Interviewer: The target is UPF0102 protein CS063_07290, from Eubacteriales.

Target sequence: MNKRELGNYYEELAVQYLKEKGYRILNKNFYCRFGEIDIIAEQNKTLVFVEVKYRQSSYFGYPCEAVNYKKRQRIGRTACFYLRQYYRYEVSCRFDIIEVLEGNIHHIESAF

Starting binder: MSPEIFKEAIELFDKFVKENPELDDDEVIDKFLEVFMKKLKREGRYKERLVNTVRLLIFQRLYYLKRQ

Co-folded model of the target and the binder:
Amino acid sequence: MNKRELGNYYEELAVQYLKEKGYRILNKNFYCRFGEIDIIAEQNKTLVFVEVKYRQSSYFGYPCEAVNYKKRQRIGRTACFYLRQYYRYEVSCRFDIIEVLEGNIHHIESAF
Amino acid sequence: MSPEIFKEAIELFDKFVKENPELDDDEVIDKFLEVFMKKLKREGRYKERLVNTVRLLIFQRLYYLKRQ
């Protein structure tokens, strides 16, 4: 499985996790000229922008990589683009990380 | 999250928009964020997770201001 196929697999695991927790999935792999967002979901009238991070470990668990400064900016600008297209300006928003390490999911709400 | 930081961002953003009428929507948001985050850093109140939260807040504020 190449890197792109592996990323898609872990993103789908994150989607299923969110569905099980009662989130409504609005978009997957949303792209615009400013960047991309892995998952856009809704929970209790809050719009949730999700970055999926994963690591395969052959030996020990590695710390999940933080979302770096440039990527945070791109995600933020992309979220604004999404809001401009689909939303009234008074929507509650948050940015989450879903970490997948050796099949275990760790959901960090309001991570960035 | 401190509600005081968000209230401060809105008040300063409104002033910043008035003072910079030549900037387009994306420019005014980006430049304000730069100035505001530098202010928070100087004051020891900066957190990386505030950047996107404040970005979306002022983005929605700008939309409100332009519809008046």
């Amino acid at each position: 499985m190449n890197k792109r196929e592996l990323g898609n697999y872990y993103e789908e695991l994150a989607v299923q996790y969110l569905k099980e927790k009662g989130y409504r999935i609005l978009n997957k792999n949303f792209y615009c000229r400013f960047g991309e967002i892995d998952i856009i979901a809704e929970q209790n009238k809050t719009l949730v922008f999700v970055e999926v991070k994963y690591r395969q470990s052959s030996y020990f668990g590695y710390p999940c990589e933080a979302v770096n400064y440039k990527k945070r900016q791109r995600i933020g600008r992309t979220a604004c683009f999404y809001l401009r297209q689909y939303y009234r300006y008074e929507v509650s928003c948050r940015f989450d990380i879903i970490e997948v390490l050796e099949g275990n999911i760790h959901h960090i709400e309001s991570a960035f | 999250m401190s509600p005081e930081i968000f209230k401060e961002a809105i008040e300063l953003f409104d002033k910043f928009v008035k003072e910079n009428p030549e900037l387009d929507d994306d420019e005014v948001i980006d430049k304000f964020l730069e100035v505001f985050m530098k202010k928070l850093k100087r004051e020891g109140r900066y957190k990386e997770r505030l950047v996107n939260t404040v970005r979306l807040l002022i983005f929605q504020r700008l939309y409100y201001l332009k519809r008046q």

Designer: Every structure and every effect on binding here is a computer prediction, not a measurement.

Interviewer: The first round swaps the binder's Arg55→Lys, in helix 3. What happens?

Designer: It ranks far lower, so the starting design remains our reference, the best so far. Arg55 lies against the target's Gly76 and Cys80, despite the like charge of Arg77 nearby. With lysine, the binder cannot be placed reliably. Both are positive, so arginine's reach or flat tip may be what matters.

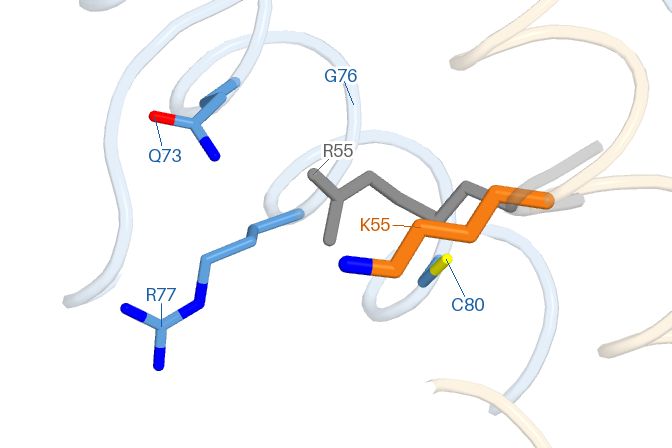
Arg55→Lys near target Gly76, Arg77 and Cys80, with the old side chain gray, the new one orange and target residues blue. Here and below, any dashes link polar atoms that lie close in one sampled model; the text goes by what most predictions agree on, which may be fewer bonds.

Interviewer: What about Gln60→Ile, further along that helix?

Designer: It is predicted to be very damaging and is dropped. Gln60 rests on the target's Tyr89 and hydrogen-bonds to the backbone of its Val91. An isoleucine side chain cannot make that bond, which may explain why no convincing complex emerges.

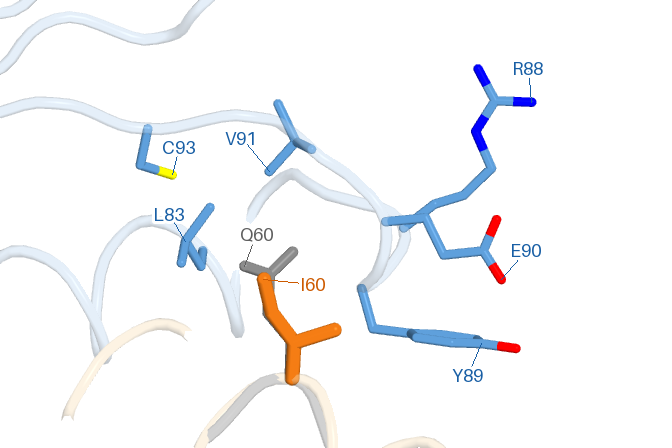
Gln60→Ile, laid onto the earlier design's pose, near target Tyr89 and Val91.

Interviewer: And Leu56→Thr, also in helix 3?

Designer: This is a far better predicted binder and becomes the reference. Leucine contacts the target's Cys80, Leu83, Cys93 and Phe95, and threonine keeps all but Cys80. The binder's Asp26 also loses its salt bridge to target Arg84. Those losses don't explain the gain, though a smaller side chain may let the helix settle more comfortably.

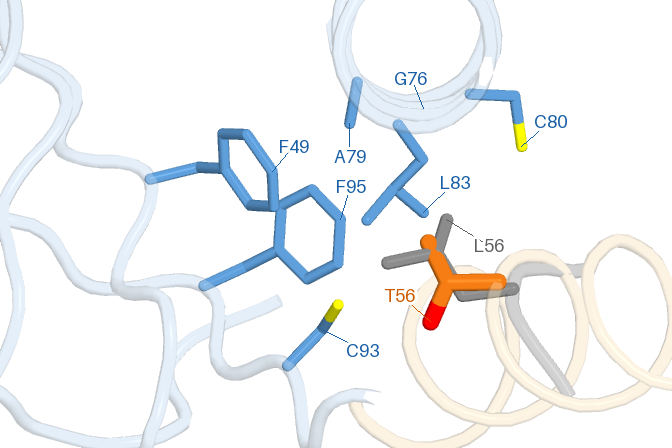
Leu56→Thr among target Cys80, Leu83, Cys93 and Phe95.

Interviewer: How do Phe6→Lys in helix 1 and Asp26→Glu in helix 2 fare together?

Designer: The pair is expected to enhance affinity, and both are carried forward. Neither old residue holds a steady contact with the target. Lys6 now forms a salt bridge with target Glu90, while Glu26 just grazes target Arg77. The charges are complementary, but neither swap can be credited alone.

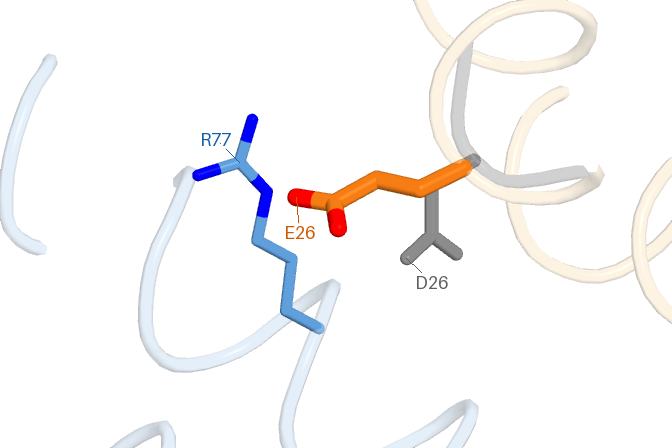
Asp26→Glu beside target Arg77.

Interviewer: Back in helix 3, what comes of Asn52→Leu with Phe59→Gln?

Designer: They are predicted to impair binding severely, so neither is kept. Asn52 hydrogen-bonds to the target's Arg72 backbone and touches its Phe95, while Phe59 leans on target Cys80 and Arg84. The variant has no dependable placement. Losing the hydrogen bond, the hydrophobic ring or both could be responsible.

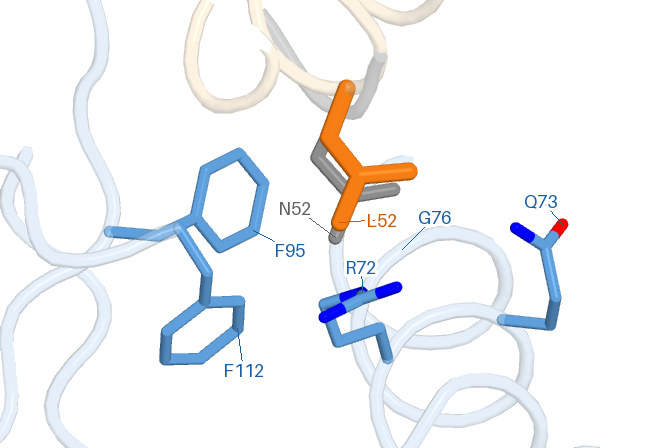
Asn52→Leu near target Arg72 and Phe95.

Interviewer: What does the neighbouring Thr53→Leu do?

Designer: It ranks about level, and the reference stays. Thr53 only brushes the target's Cys93 and Phe95. Leucine makes fuller contact with Phe95, but that extra hydrophobic surface brings no evident benefit.

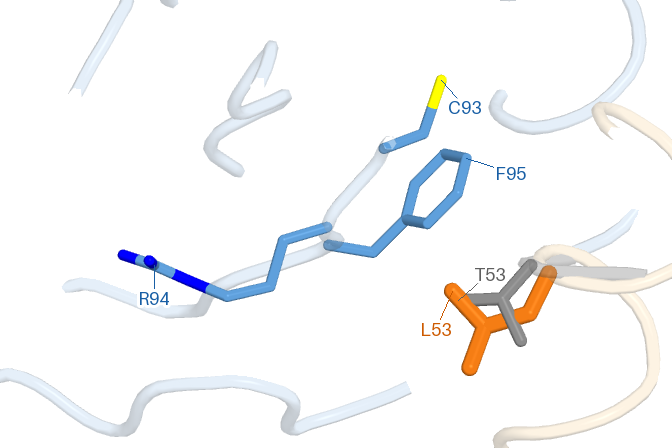
Thr53→Leu beside target Cys93 and Phe95.

Interviewer: And Asn52→Val on its own?

Designer: That gives a much poorer predicted binder, so Asn52 stays. Valine touches the target's Arg72 and Phe95, but the hydrogen bond to the Arg72 backbone is gone, and the binder's Thr56 loses contact with target Cys93. This suggests that hydrophobic contact cannot replace the asparagine's polar anchor.

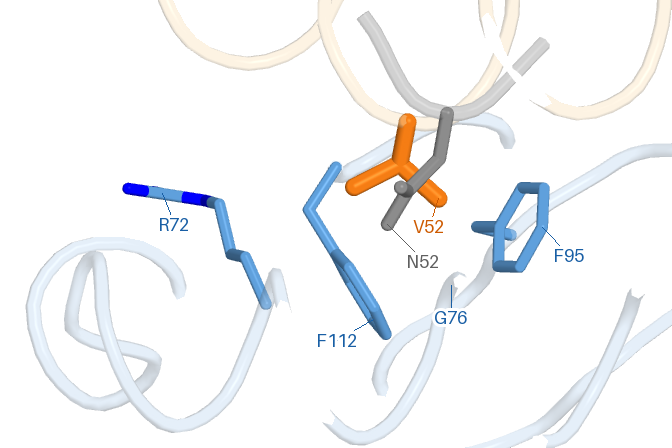
Asn52→Val near target Arg72, Gly76 and Phe95.

Interviewer: How does Tyr63→Gln fare, toward the end of helix 3?

Designer: It is predicted to be advantageous and joins the reference. Tyrosine lies against the target's Arg88, whereas glutamine only skims its Arg84. The contacts offer no clear reason. Perhaps the bulky ring is awkward beside that target loop.

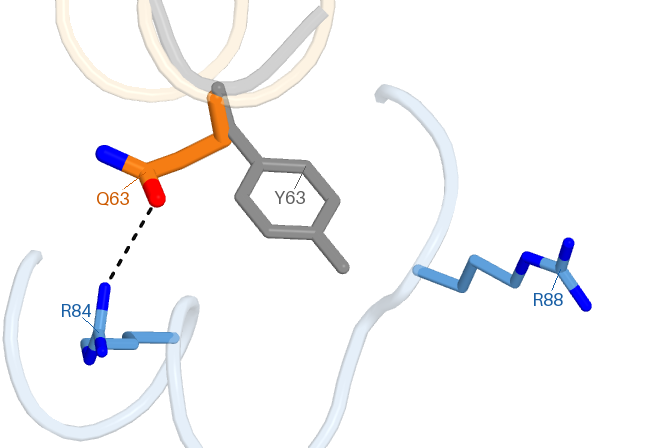
Tyr63→Gln with target Arg84 and Arg88.

Interviewer: What if Glu26→Asp restores the original residue there?

Designer: The ranking hardly moves, and Glu26 is retained. In the current reference it forms a salt bridge with target Arg77, while the shorter aspartate makes no lasting contact. The bridge therefore seems dispensable, which hints that Lys6 matters more in the earlier pair.

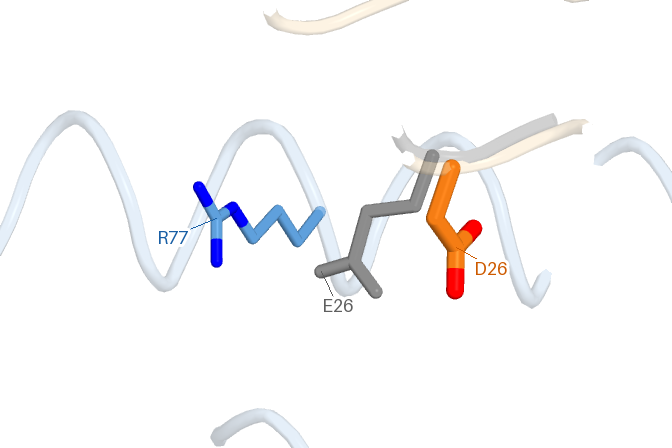
Glu26→Asp beside target Arg77.

Interviewer: And Lys6→Arg?

Designer: It is predicted to be tolerated, with no gain, so Lys6 stays. Either side chain forms a salt bridge with the target's Glu90. A long, positively charged residue appears to be enough here.

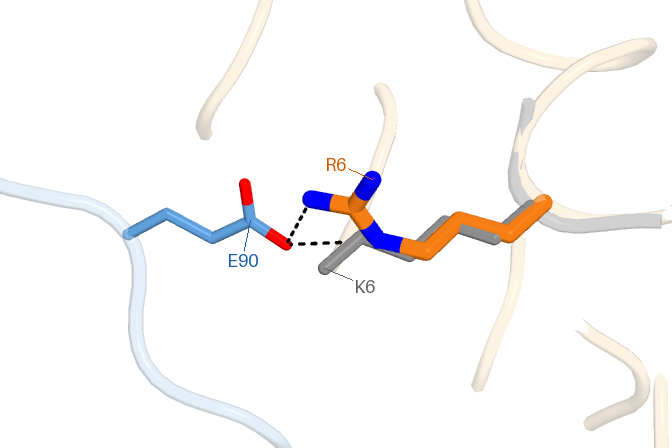
Lys6→Arg beside target Glu90.

Interviewer: This round combines Arg55→Phe and Leu57→Lys in helix 3. What is the result?

Designer: The combination is expected to reduce affinity sharply and is set aside. Phe55 keeps arginine's contacts with target Gly76 and Cys80 and also meets Arg77, without the repulsion. Lys57 turns a glancing touch on target Glu90 into a salt bridge. These favorable-looking contacts don't explain the drop. Given the earlier lysine result at position 55, I suspect the loss of arginine, but this round cannot separate the swaps.

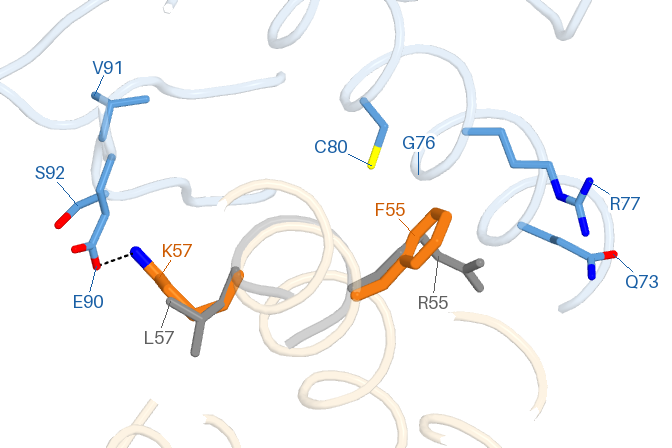
Arg55→Phe and Leu57→Lys with target Gly76, Arg77, Cys80 and Glu90.

Interviewer: What about Gln60→Arg?

Designer: It ranks far below the reference, which keeps Gln60. Glutamine here sits against the target's Leu83 and Glu90 and bonds to its Val91 backbone. Arginine bonds instead to the backbone of target Tyr87, Arg88 and Tyr89, and the binder's Arg55 gains contact with target Arg77. Taken with the isoleucine result, this suggests that glutamine's particular fit at Val91 matters more than hydrogen bonding in general.

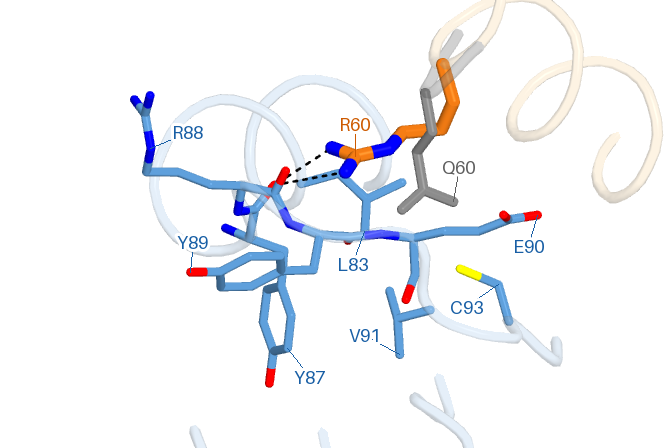
Gln60→Arg near target Tyr87, Arg88, Tyr89 and Val91.

Interviewer: How does Leu57→Ile compare?

Designer: Predicted binding is essentially unchanged, and Leu57 remains. Leucine scarcely reaches the target's Glu90, and isoleucine has no consistent contact, so this position looks peripheral.

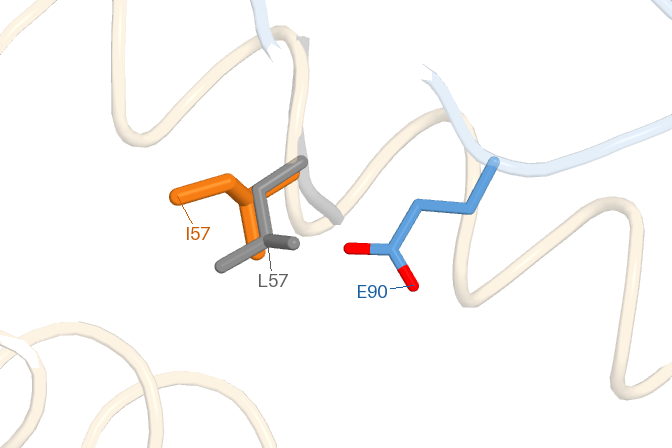
Leu57→Ile near target Glu90.

Interviewer: And Phe59→Arg?

Designer: That swap is predicted to be highly damaging and is rejected. Phenylalanine rests against the target's Cys80 and Arg84, but with arginine the binder finds no trustworthy position. Replacing a hydrophobic ring with a positive charge next to Arg84 plausibly costs packing and adds repulsion.

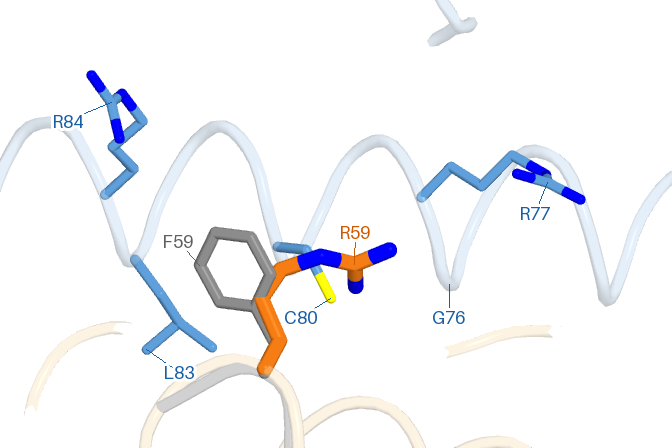
Phe59→Arg, laid onto the earlier design's pose, near target Cys80, Leu83 and Arg84.

Interviewer: What does Phe59→Leu do at the same spot?

Designer: It ranks alongside the reference, which is unchanged. Leucine keeps the contact with target Cys80 but not Arg84, and the binder's Arg55 picks up contact with target Arg77. The position seems to need a hydrophobic side chain, though not necessarily an aromatic one.

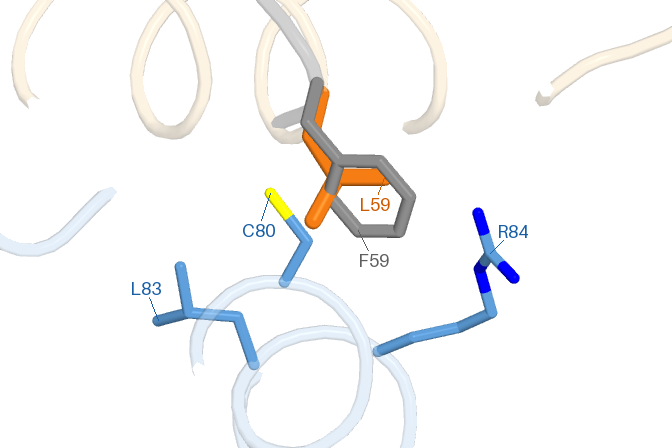
Phe59→Leu beside target Cys80, Leu83 and Arg84.

Interviewer: How about Gln63→Glu?

Designer: Expected affinity stays about the same, so Gln63 is kept. Glutamate converts a faint contact with target Arg84 into a salt bridge. The attraction may be offset by the cost of drawing charged groups away from water.

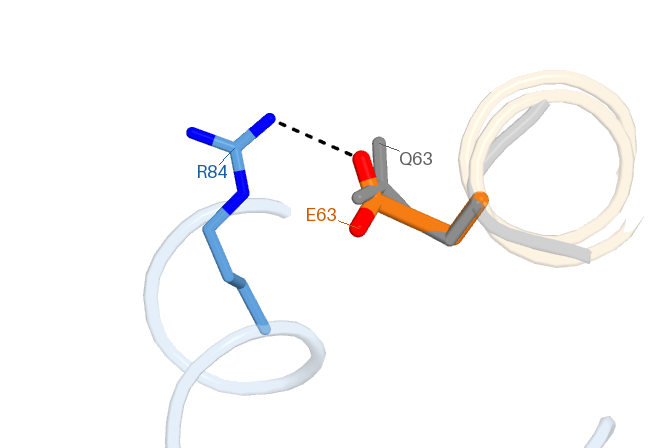
Gln63→Glu beside target Arg84.

Interviewer: What happens with Glu48→Pro and Asn52→Trp, both in helix 3?

Designer: Together they make a far poorer predicted binder, and both are discarded. Proline loses Glu48's salt bridge to target Arg72. Tryptophan spreads over the target's Gln73, Gly76, Phe95 and Phe112 but lacks asparagine's bond to the Arg72 backbone. The binder's Leu57 gains contact with target Glu90, yet its Asp30 loses a salt bridge to target Arg77, and its Arg55 leaves target Gly76 and Cys80. The large ring may displace the helix, although proline could also contribute.

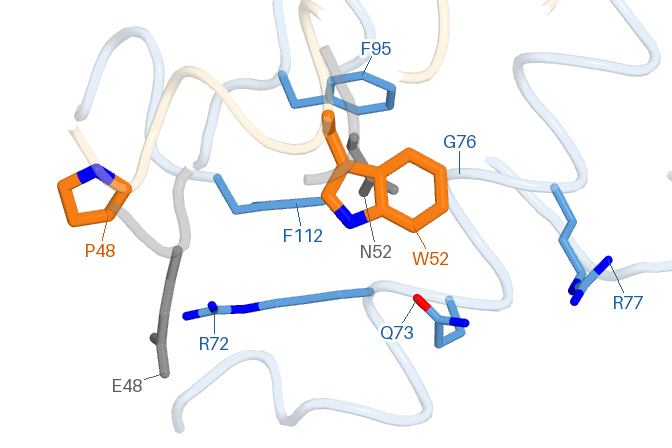
Asn52→Trp and Glu48→Pro with target Arg72, Gln73, Gly76, Phe95 and Phe112.

Interviewer: And Thr53→Glu with Thr56→Ser?

Designer: They are predicted to impair binding greatly, so both threonines stay. Ser56 keeps contact with target Cys93 but loses Leu83 and Phe95. Glu53, like threonine, only grazes target Cys93 and Phe95, and now also Ser110, which the binder's Arg49 newly contacts. The cause could be the missing methyl group at position 56, a charge near hydrophobic surface at 53, or both.

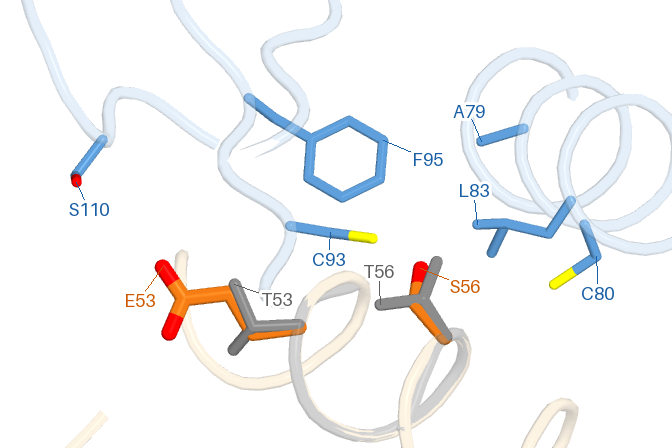
Thr56→Ser and Thr53→Glu near target Leu83, Cys93, Phe95 and Ser110.

Interviewer: What does Thr56→Tyr give?

Designer: It ranks much lower and is not adopted. Threonine nestles among the target's Leu83, Cys93 and Phe95, whereas tyrosine leaves the binder without a credible bound arrangement. Since leucine also ranks well below threonine, the space is probably too tight for large side chains.

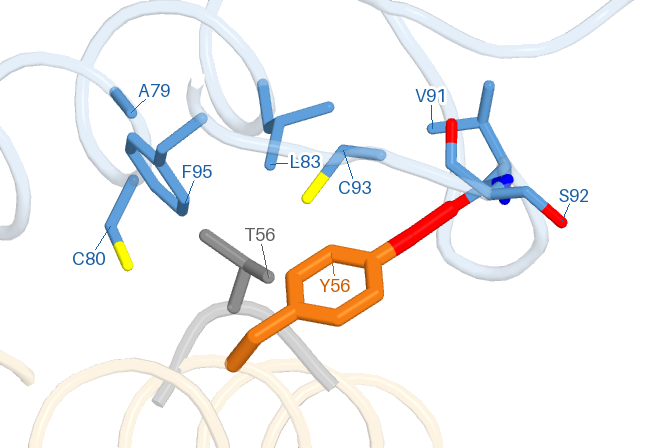
Thr56→Tyr among target Leu83, Cys93 and Phe95.

Interviewer: Which design comes out best overall?

Designer: The one carrying Phe6→Lys, Asp26→Glu, Leu56→Thr and Tyr63→Gln. It ranks far higher than the start, and its interface is predicted with confidence.

Final binder: MSPEIKKEAIELFDKFVKENPELDDEEVIDKFLEVFMKKLKREGRYKERLVNTVRTLIFQRLQYLKRQ

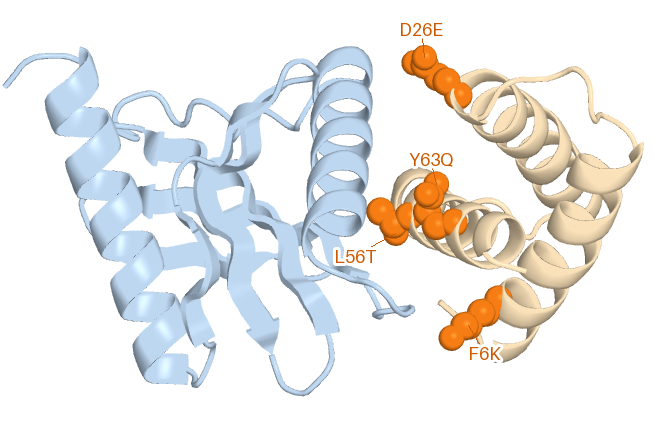
The whole final complex, with the target pale blue, the binder pale orange and side chains that differ from the start as orange spheres.

Interviewer: So what does this target want from a binder?

Designer: The predictions favor a helix with a closely fitted centre and a polar anchor on each side. At the centre, binder position 56 does best with threonine, which is small but still reaches target Leu83, Cys93 and Phe95. The anchors are Asn52 and Gln60, whose amides bond to the target backbone at Arg72 and Val91. Position 55 favors arginine over target Gly76 and Cys80, and position 59 favors a hydrophobic residue, phenylalanine or leucine, against Cys80.

Around that core, the best model pairs opposite charges: binder Lys6 with target Glu90, binder Glu26 and Asp30 with target Arg77, and binder Glu48 with target Arg72. Arginine serves equally at position 6, as does aspartate at 26, and position 63 prefers glutamine or glutamate to tyrosine.

The predictions argue against bulk at 56, positive charge at 59, and replacing Asn52, Arg55 or Gln60. They also caution against judging a swap by its added contacts, since a new salt bridge or hydrophobic touch at the edge can leave the ranking where it is.